# A helical minibinder against a SnoaL-like domain

The starting design was a 64-residue helical minibinder, modelled against a SnoaL-like domain-containing protein from Halioglobus sp. HI00S01.

Target sequence: MGYHMAKSFLEPQAFDCSYKPSEAEKKIPEQLADKWSQGDTDALAMLWADNVKYESWVGIGKIRSVYQEIFDCTTNRKLVIRSTEWTRDPVTVTGEAMLYATGCGWWPEGKLFKYSLTLNAAGEIDQMFWWWRDEFQVASL

Starting binder sequence: SYEEEVEETLEKLRELKKKYKGTGVFEQFVIFLKHEVLSIMAEGKFPLEKQIEILEEFLEIVNN

In silico complex, binder last:
Amino acid sequence: MGYHMAKSFLEPQAFDCSYKPSEAEKKIPEQLADKWSQGDTDALAMLWADNVKYESWVGIGKIRSVYQEIFDCTTNRKLVIRSTEWTRDPVTVTGEAMLYATGCGWWPEGKLFKYSLTLNAAGEIDQMFWWWRDEFQVASL
Amino acid sequence: SYEEEVEETLEKLRELKKKYKGTGVFEQFVIFLKHEVLSIMAEGKFPLEKQIEILEEFLEIVNN
Repeated sequence: MGYHMAKSFLEPQAFDCSYKPSEAEKKIPEQLADKWSQGDTDALAMLWADNVKYESWVGIGKIRSVYQEIFDCTTNRKLVIRSTEWTRDPVTVTGEAMLYATGCGWWPEGKLFKYSLTLNAAGEIDQMFWWWRDEFQVASL
Repeated sequence: SYEEEVEETLEKLRELKKKYKGTGVFEQFVIFLKHEVLSIMAEGKFPLEKQIEILEEFLEIVNN
């Protein structure tokens, strides 16, 4: 269940927010997982829009710099996409992934993450979310 | 208990700070562990004043 779609499961059946991704779009989560696993920040950056956002970080430069530092101190990296669910307006894929890495405080035995990737019109990732617990209930304070 | 989970998370944050303060590695873990603390408190239905206290402690660790 994706962060953007959690509340829409309760919507009327009069219309459908689901989305059938193109073949190129379908490959994006797998390509991100492969490049993260390889520790290839150049290849990862090719998947991102220039203005990609992750939390308060905006732009390829900051995100790429942080990922490079992580890749410099980790080994045995593996990101495995376990599920995808596609929605539109904007085009978004959400799901679960397992993330493995050894070193720098990471989890060599793997950590389950929930993720969301939003795509722009050119098919580039312009927003990402990564967390490992269901966080949307916190907003109801 | 959820209280124990919060304490374990804050302790991980302190340990990561000792090793990685001032690096992007630490910045990434601040994001991950903030989400974890918020989720634990929501799941454990912590009273608002307790949540504020815990988040203030979190920020104290991050900023000092």

The binder lay with its second helix along the target. Its V25 rested against target E69 and I70, while Q28, F29, I31 and F32 met an aromatic surface that included target Y54, W57, W106, W107, F113 and W132. Binder E27, K34 and E43 formed salt bridges with target K62, E55 and R133, respectively. From the first helix, E5 also paired with R133, and K12 and Y20 reached the target loop spanning C104 to W107.

All structures and effects on binding described here were computed, and none was measured in an experiment. Each mutant was built on and compared with the working design, the best sequence up to that point.

## 1. F32V

The swap F32V was predicted to diminish binding sharply. In the middle of the binder's second helix, phenylalanine had nestled among target W106, W107, F113 and W132. Valine only grazed target Y54, and binder Q28 lost its hold on that tyrosine. A short, branched side chain probably could not fill this aromatic pocket. The working design kept F32.

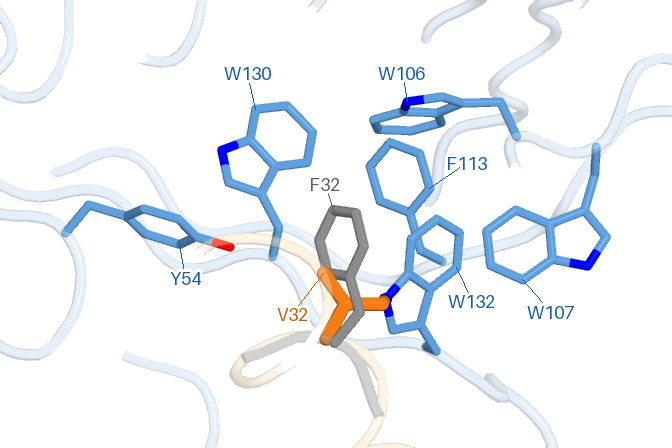
F32V near target Y54, W106, W107, F113 and W132, with the old side chain gray, the new one orange and target residues blue, as in every close-up. Dashes in these pictures mark polar contacts in a single prediction; the text counts only contacts that most of the models share.

## 2. G24K

G24K scored far below the working design. Glycine, near the start of the second helix, made a backbone hydrogen bond to target E69. Lysine preserved it and added contact with target S65, V66 and E69, while distant binder A42 left target V138. A side chain here may have disturbed the helix's seating, and the swap was dropped.

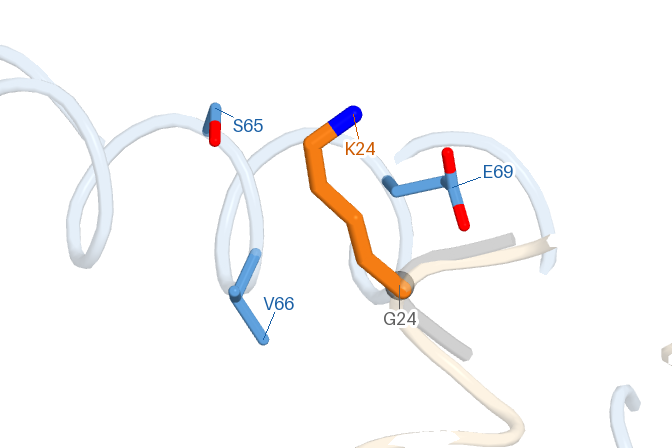
G24K beside target S65, V66 and E69.

## 3. L16Y and I40N

Predicted binding was weaker with L16Y and I40N together. In the first helix, tyrosine turned a glancing contact into packing against target C104 and a hydrogen bond to its backbone. In the second, asparagine gave up isoleucine's faint touch on target R133. Binder E5 and K12 also lost their target contacts, suggesting that the first helix had shifted. Neither swap could be blamed alone, and neither was kept.

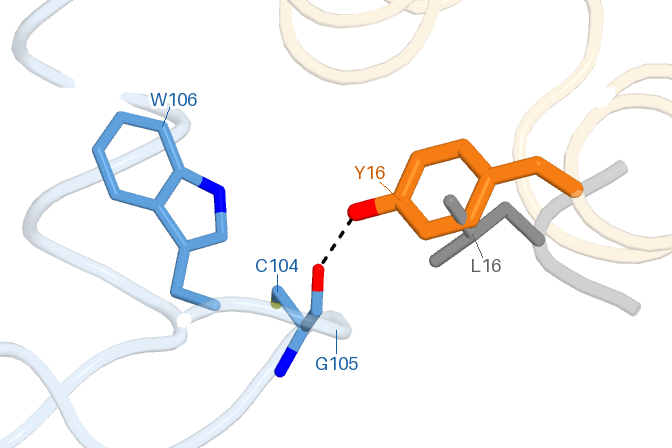
L16Y beside target C104, G105 and W106.

## 4. E5D and I40L

The mutant carrying E5D and I40L scored level with the working design. The shorter aspartate lost the first helix's salt bridge to target R133, whereas leucine leaned against that arginine more fully than isoleucine had. Either the changes offset each other or neither mattered much. The working design stayed as it was.

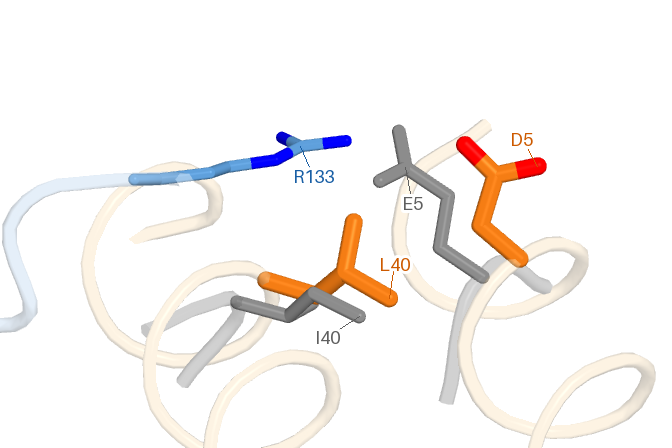
E5D and I40L with target R133.

## 5. F29M and S39A

Combining F29M with S39A left predicted binding essentially unchanged. Methionine retained phenylalanine's contacts with target W106 and W107, though not G105, and alanine touched target R133 as serine had. A flexible hydrophobic chain apparently could stand in for the ring in this pairing, but neither swap was adopted.

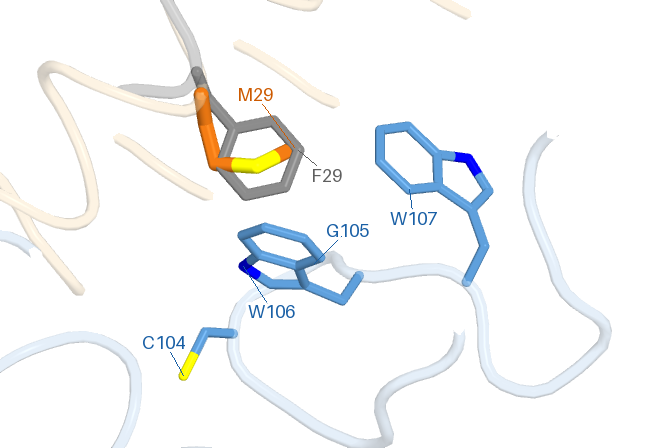
F29M along target C104, G105, W106 and W107.

## 6. L38W

L38W was expected neither to help nor to hurt. Late in the second helix, leucine had only brushed target E135 and V138, and tryptophan settled against A139. Binder E36 gained a salt bridge to target R133, while K12 let go of G105 and W107. The rearrangement brought no net benefit, and leucine stayed.

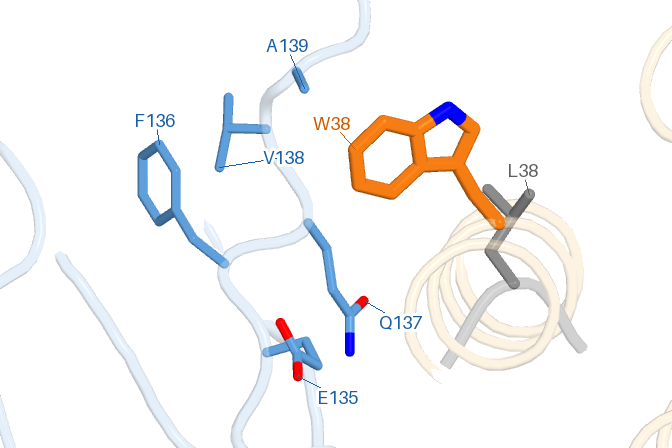
L38W beside the target segment from E135 to A139.

## 7. L33A and K34P

The pair L33A and K34P underperformed badly in silico. Binder L33 had made no lasting target contact, while K34 had paired with target E55. The mutant could not be placed reliably on the target, so its contacts were unknown. Proline lacks the amide hydrogen needed in mid-helix and was a plausible cause, although losing leucine might also have loosened the fold. Both swaps were discarded.

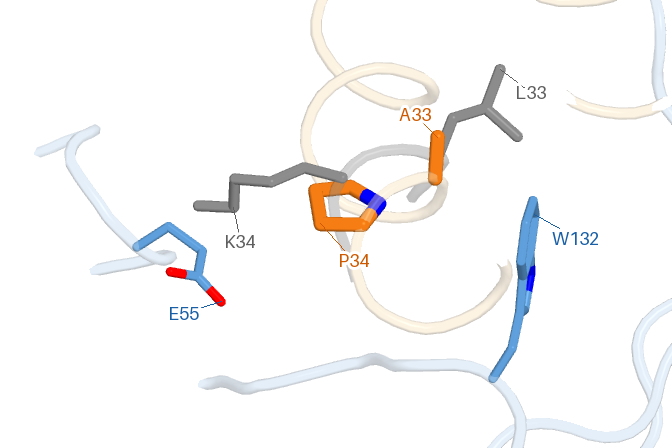
L33A and K34P near target E55 and W132.

## 8. G24M

With G24M, predicted binding was much weaker. Like lysine, methionine kept the backbone hydrogen bond to target E69 and lay against S65, V66 and E69, and binder A42 again left target V138. Since charged and neutral chains fared alike, the likely problem was bulk, or the loss of a backbone conformation suited to glycine. G24 remained.

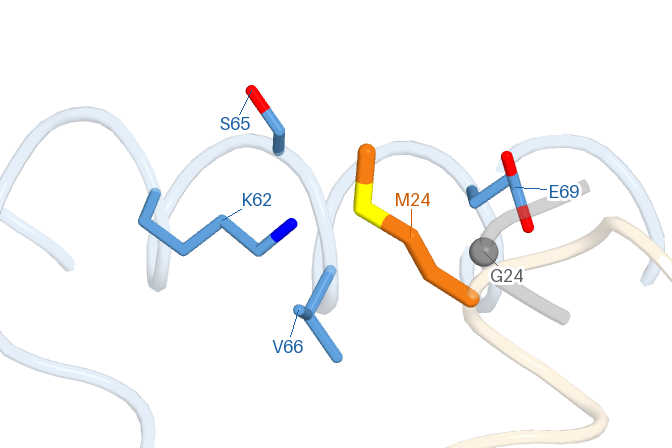
G24M beside target K62, S65, V66 and E69.

## 9. L38I

L38I made no appreciable difference to the prediction and was not adopted. Isoleucine skimmed target E135, where leucine had skimmed both E135 and V138. Together with the tryptophan result, this suggested a peripheral position tolerant of different hydrophobic shapes.

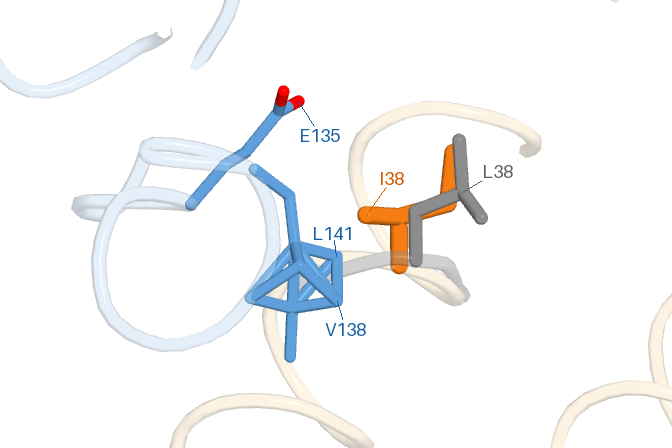
L38I near target E135, V138 and L141.

## 10. F32Y and I40L

F32Y with I40L scored below the working design. Tyrosine still met target W106, W107 and F113 but no longer W132, and binder Q28 lost its hydrogen bond to target Y54. Leucine at position 40 made no consistent contact. Because I40L had appeared in a neutral mutant, suspicion fell on tyrosine, whose hydroxyl may have been poorly accommodated in the pocket. Neither swap was retained.

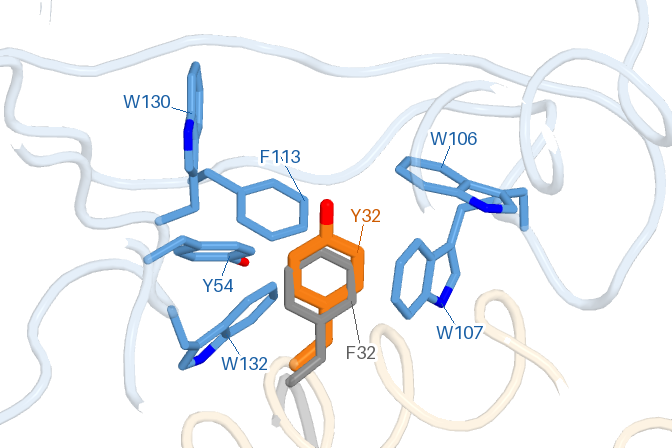
F32Y among target Y54, W106, W107, F113, W130 and W132.

## 11. F32W and S39Y

Together, F32W and S39Y were predicted to boost binding. Tryptophan preserved phenylalanine's packing partners and added target W131. It also formed hydrogen bonds to target Y54, to the backbone of W130 and, through its own backbone, to W131. Tyrosine at position 39 extended serine's contact with target R133 to include W131. Binder E36 gained a salt bridge to R133, while E5 and K12 lost their contacts.

The indole, larger than a phenyl ring and able to donate a hydrogen bond, plausibly fitted the pocket better, but the credit could not be divided between the swaps. Both entered the working design.

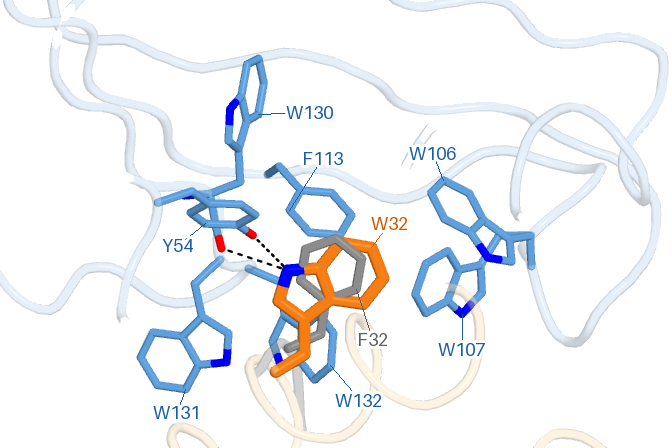
F32W among target Y54, W106, W107, F113, W130, W131 and W132.

## 12. Y20N and H35K

The mutant with Y20N and H35K outperformed the working design in silico. Lysine replaced histidine's hydrogen bond to target E55 with a salt bridge, stayed against W131 and reached V138. In the first helix, asparagine retained only a trace of tyrosine's contact with target C104, and K12 regained its hydrogen bond to the G105 backbone. A long, positively charged chain seemed well matched to a glutamate beside hydrophobic residues, though its effect was not isolated. Both swaps were carried forward.

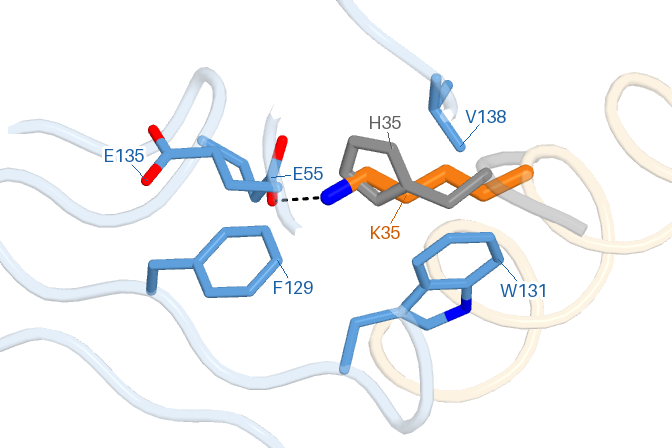
H35K near target E55, F129, W131, E135 and V138.

## 13. W32M

W32M was expected to hurt binding severely. Tryptophan had supplied both aromatic packing and hydrogen bonds in the pocket, and with methionine no dependable bound arrangement emerged. As with valine, hydrophobicity alone seemed insufficient without a broad, flat ring. W32 stayed.

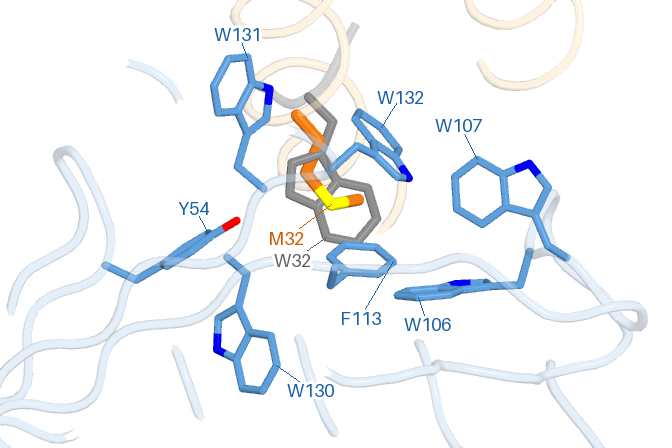
W32M among target Y54, W106, W107, F113, W130, W131 and W132.

## 14. L16Y

On its own, L16Y was predicted to diminish binding. Where leucine had lightly touched the target loop, tyrosine pressed against G105 and hydrogen-bonded to its backbone. However, binder K12 and F29 lost their contacts with that glycine, and E36 lost its packing against target W132. In both mutants that carried it, tyrosine seemed to displace existing interactions to make its own. Leucine was retained.

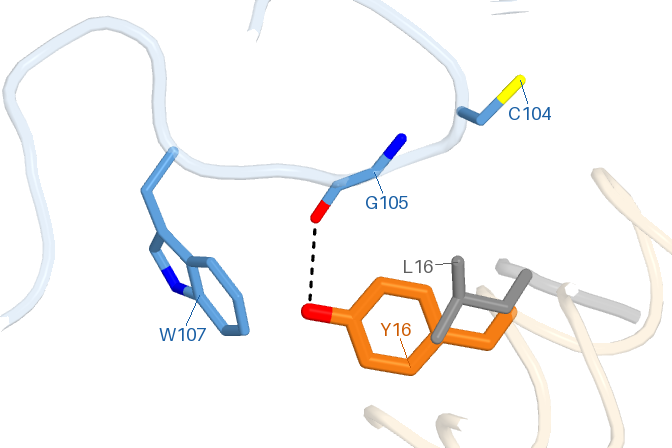
L16Y beside target C104, G105 and W107.

## 15. Y39D

Y39D scored far below the working design and was rejected. Tyrosine had rested against target R133, and the aspartate mutant yielded no trustworthy binding position, despite the opposite charge nearby. Serine and alanine had been tolerated here, so small size alone was an unlikely explanation. Another negative charge near binder E36 and E43 may have been unfavorable.

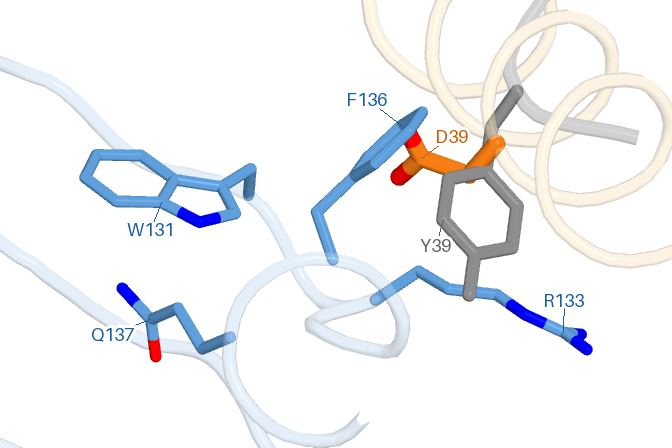
Y39D near target W131, R133, F136 and Q137.

## 16. F29W

Predicted binding was stronger with F29W, which joined the working design. Tryptophan kept phenylalanine's contacts with target G105, W106 and W107, reached W132 and hydrogen-bonded to the backbone of C104. Binder V25 gained a backbone hydrogen bond to target E69, while W32 lost contact with W107. The indole's greater area and its hydrogen-bond donor, which both phenylalanine and methionine lacked, probably explained the improvement.

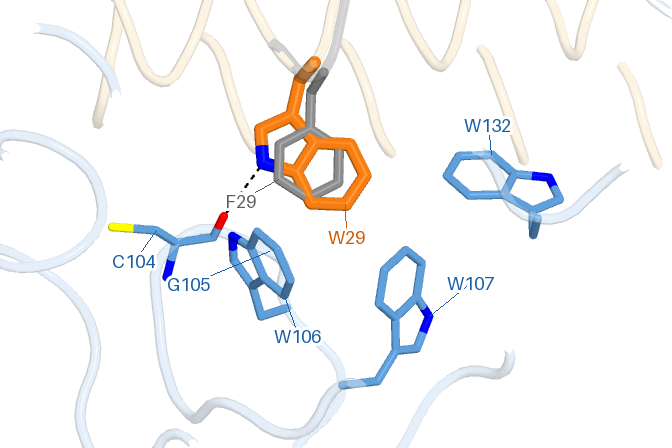
F29W among target C104, G105, W106, W107 and W132.

## 17. E36Q

The swap E36Q underperformed by a wide margin in silico. Glutamine preserved glutamate's packing and hydrogen bond with target W132, but the salt bridge to R133 became a neutral hydrogen bond. Binder K35 also lost contact with target V138. Since the two side chains are almost the same shape, the negative charge appeared to matter, and E36 was kept.

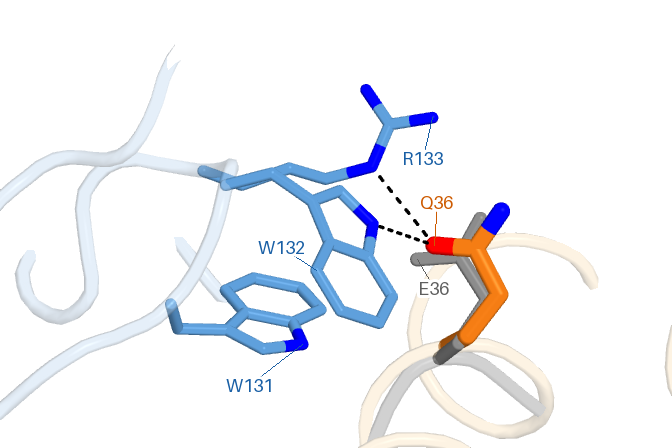
E36Q beside target W131, W132 and R133.

## 18. A42N and E56K

A42N with E56K scored about the same as the working design. Alanine, late in the second helix, no longer contacted the target consistently, whereas asparagine reached target L141. Position 56, in the third helix, stayed clear of the target with either charge. Both sites appeared peripheral, and neither swap was adopted.

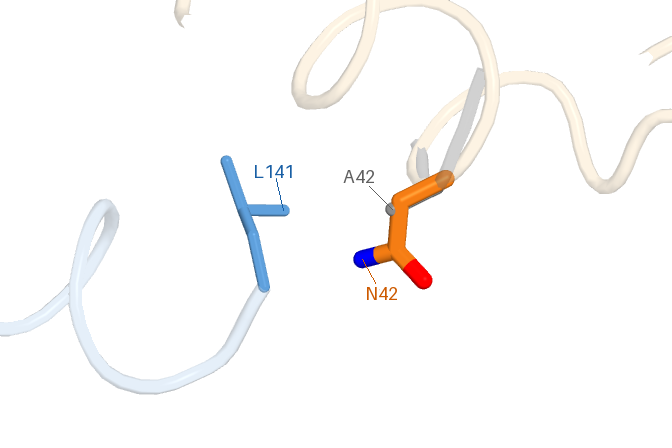
A42N beside target L141.

## The final design and the target's preferences

The best design was mutant 16, which carried Y20N, F29W, F32W, H35K and S39Y. It scored far above the starting design, and its interface was modelled with confidence.

Final binder sequence: SYEEEVEETLEKLRELKKKNKGTGVFEQWVIWLKKEVLYIMAEGKFPLEKQIEILEEFLEIVNN

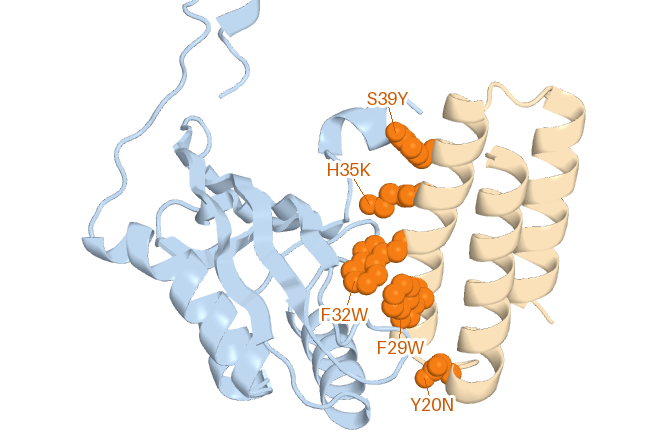
The final complex, with the target pale blue, the binder pale orange and side chains that differ from the start shown as orange spheres.

The predictions favored an interface carried by the binder's second helix, with tryptophans at positions 29 and 32. W29 covered target G105 to W107 and W132, and W32 sat among target W106, F113, W131 and W132. Each also hydrogen-bonded to the target backbone. Around this core, the predictions favored glycine at 24 beside target E69 and glutamate at 36 opposite target R133. Lysine at 35, paired with target E55, and tyrosine at 39, against R133, belonged to improved designs, although each arrived with a second swap. Binder V25, E27, Q28 and I31 contacted the target in both the starting and final designs but were never varied.

The changes to avoid, by these predictions, were long side chains at 24, non-aromatic residues at 32, tyrosine at 16, aspartate at 39 and loss of the charge at 36. Tyrosine at 32 and proline at 34 were suspect on the evidence of paired swaps. Positions 5, 38, 42 and 56 appeared permissive. Added contacts alone were a poor guide: the predictions favored side chains that suited the shape, hydrogen bonding and charge of the central site.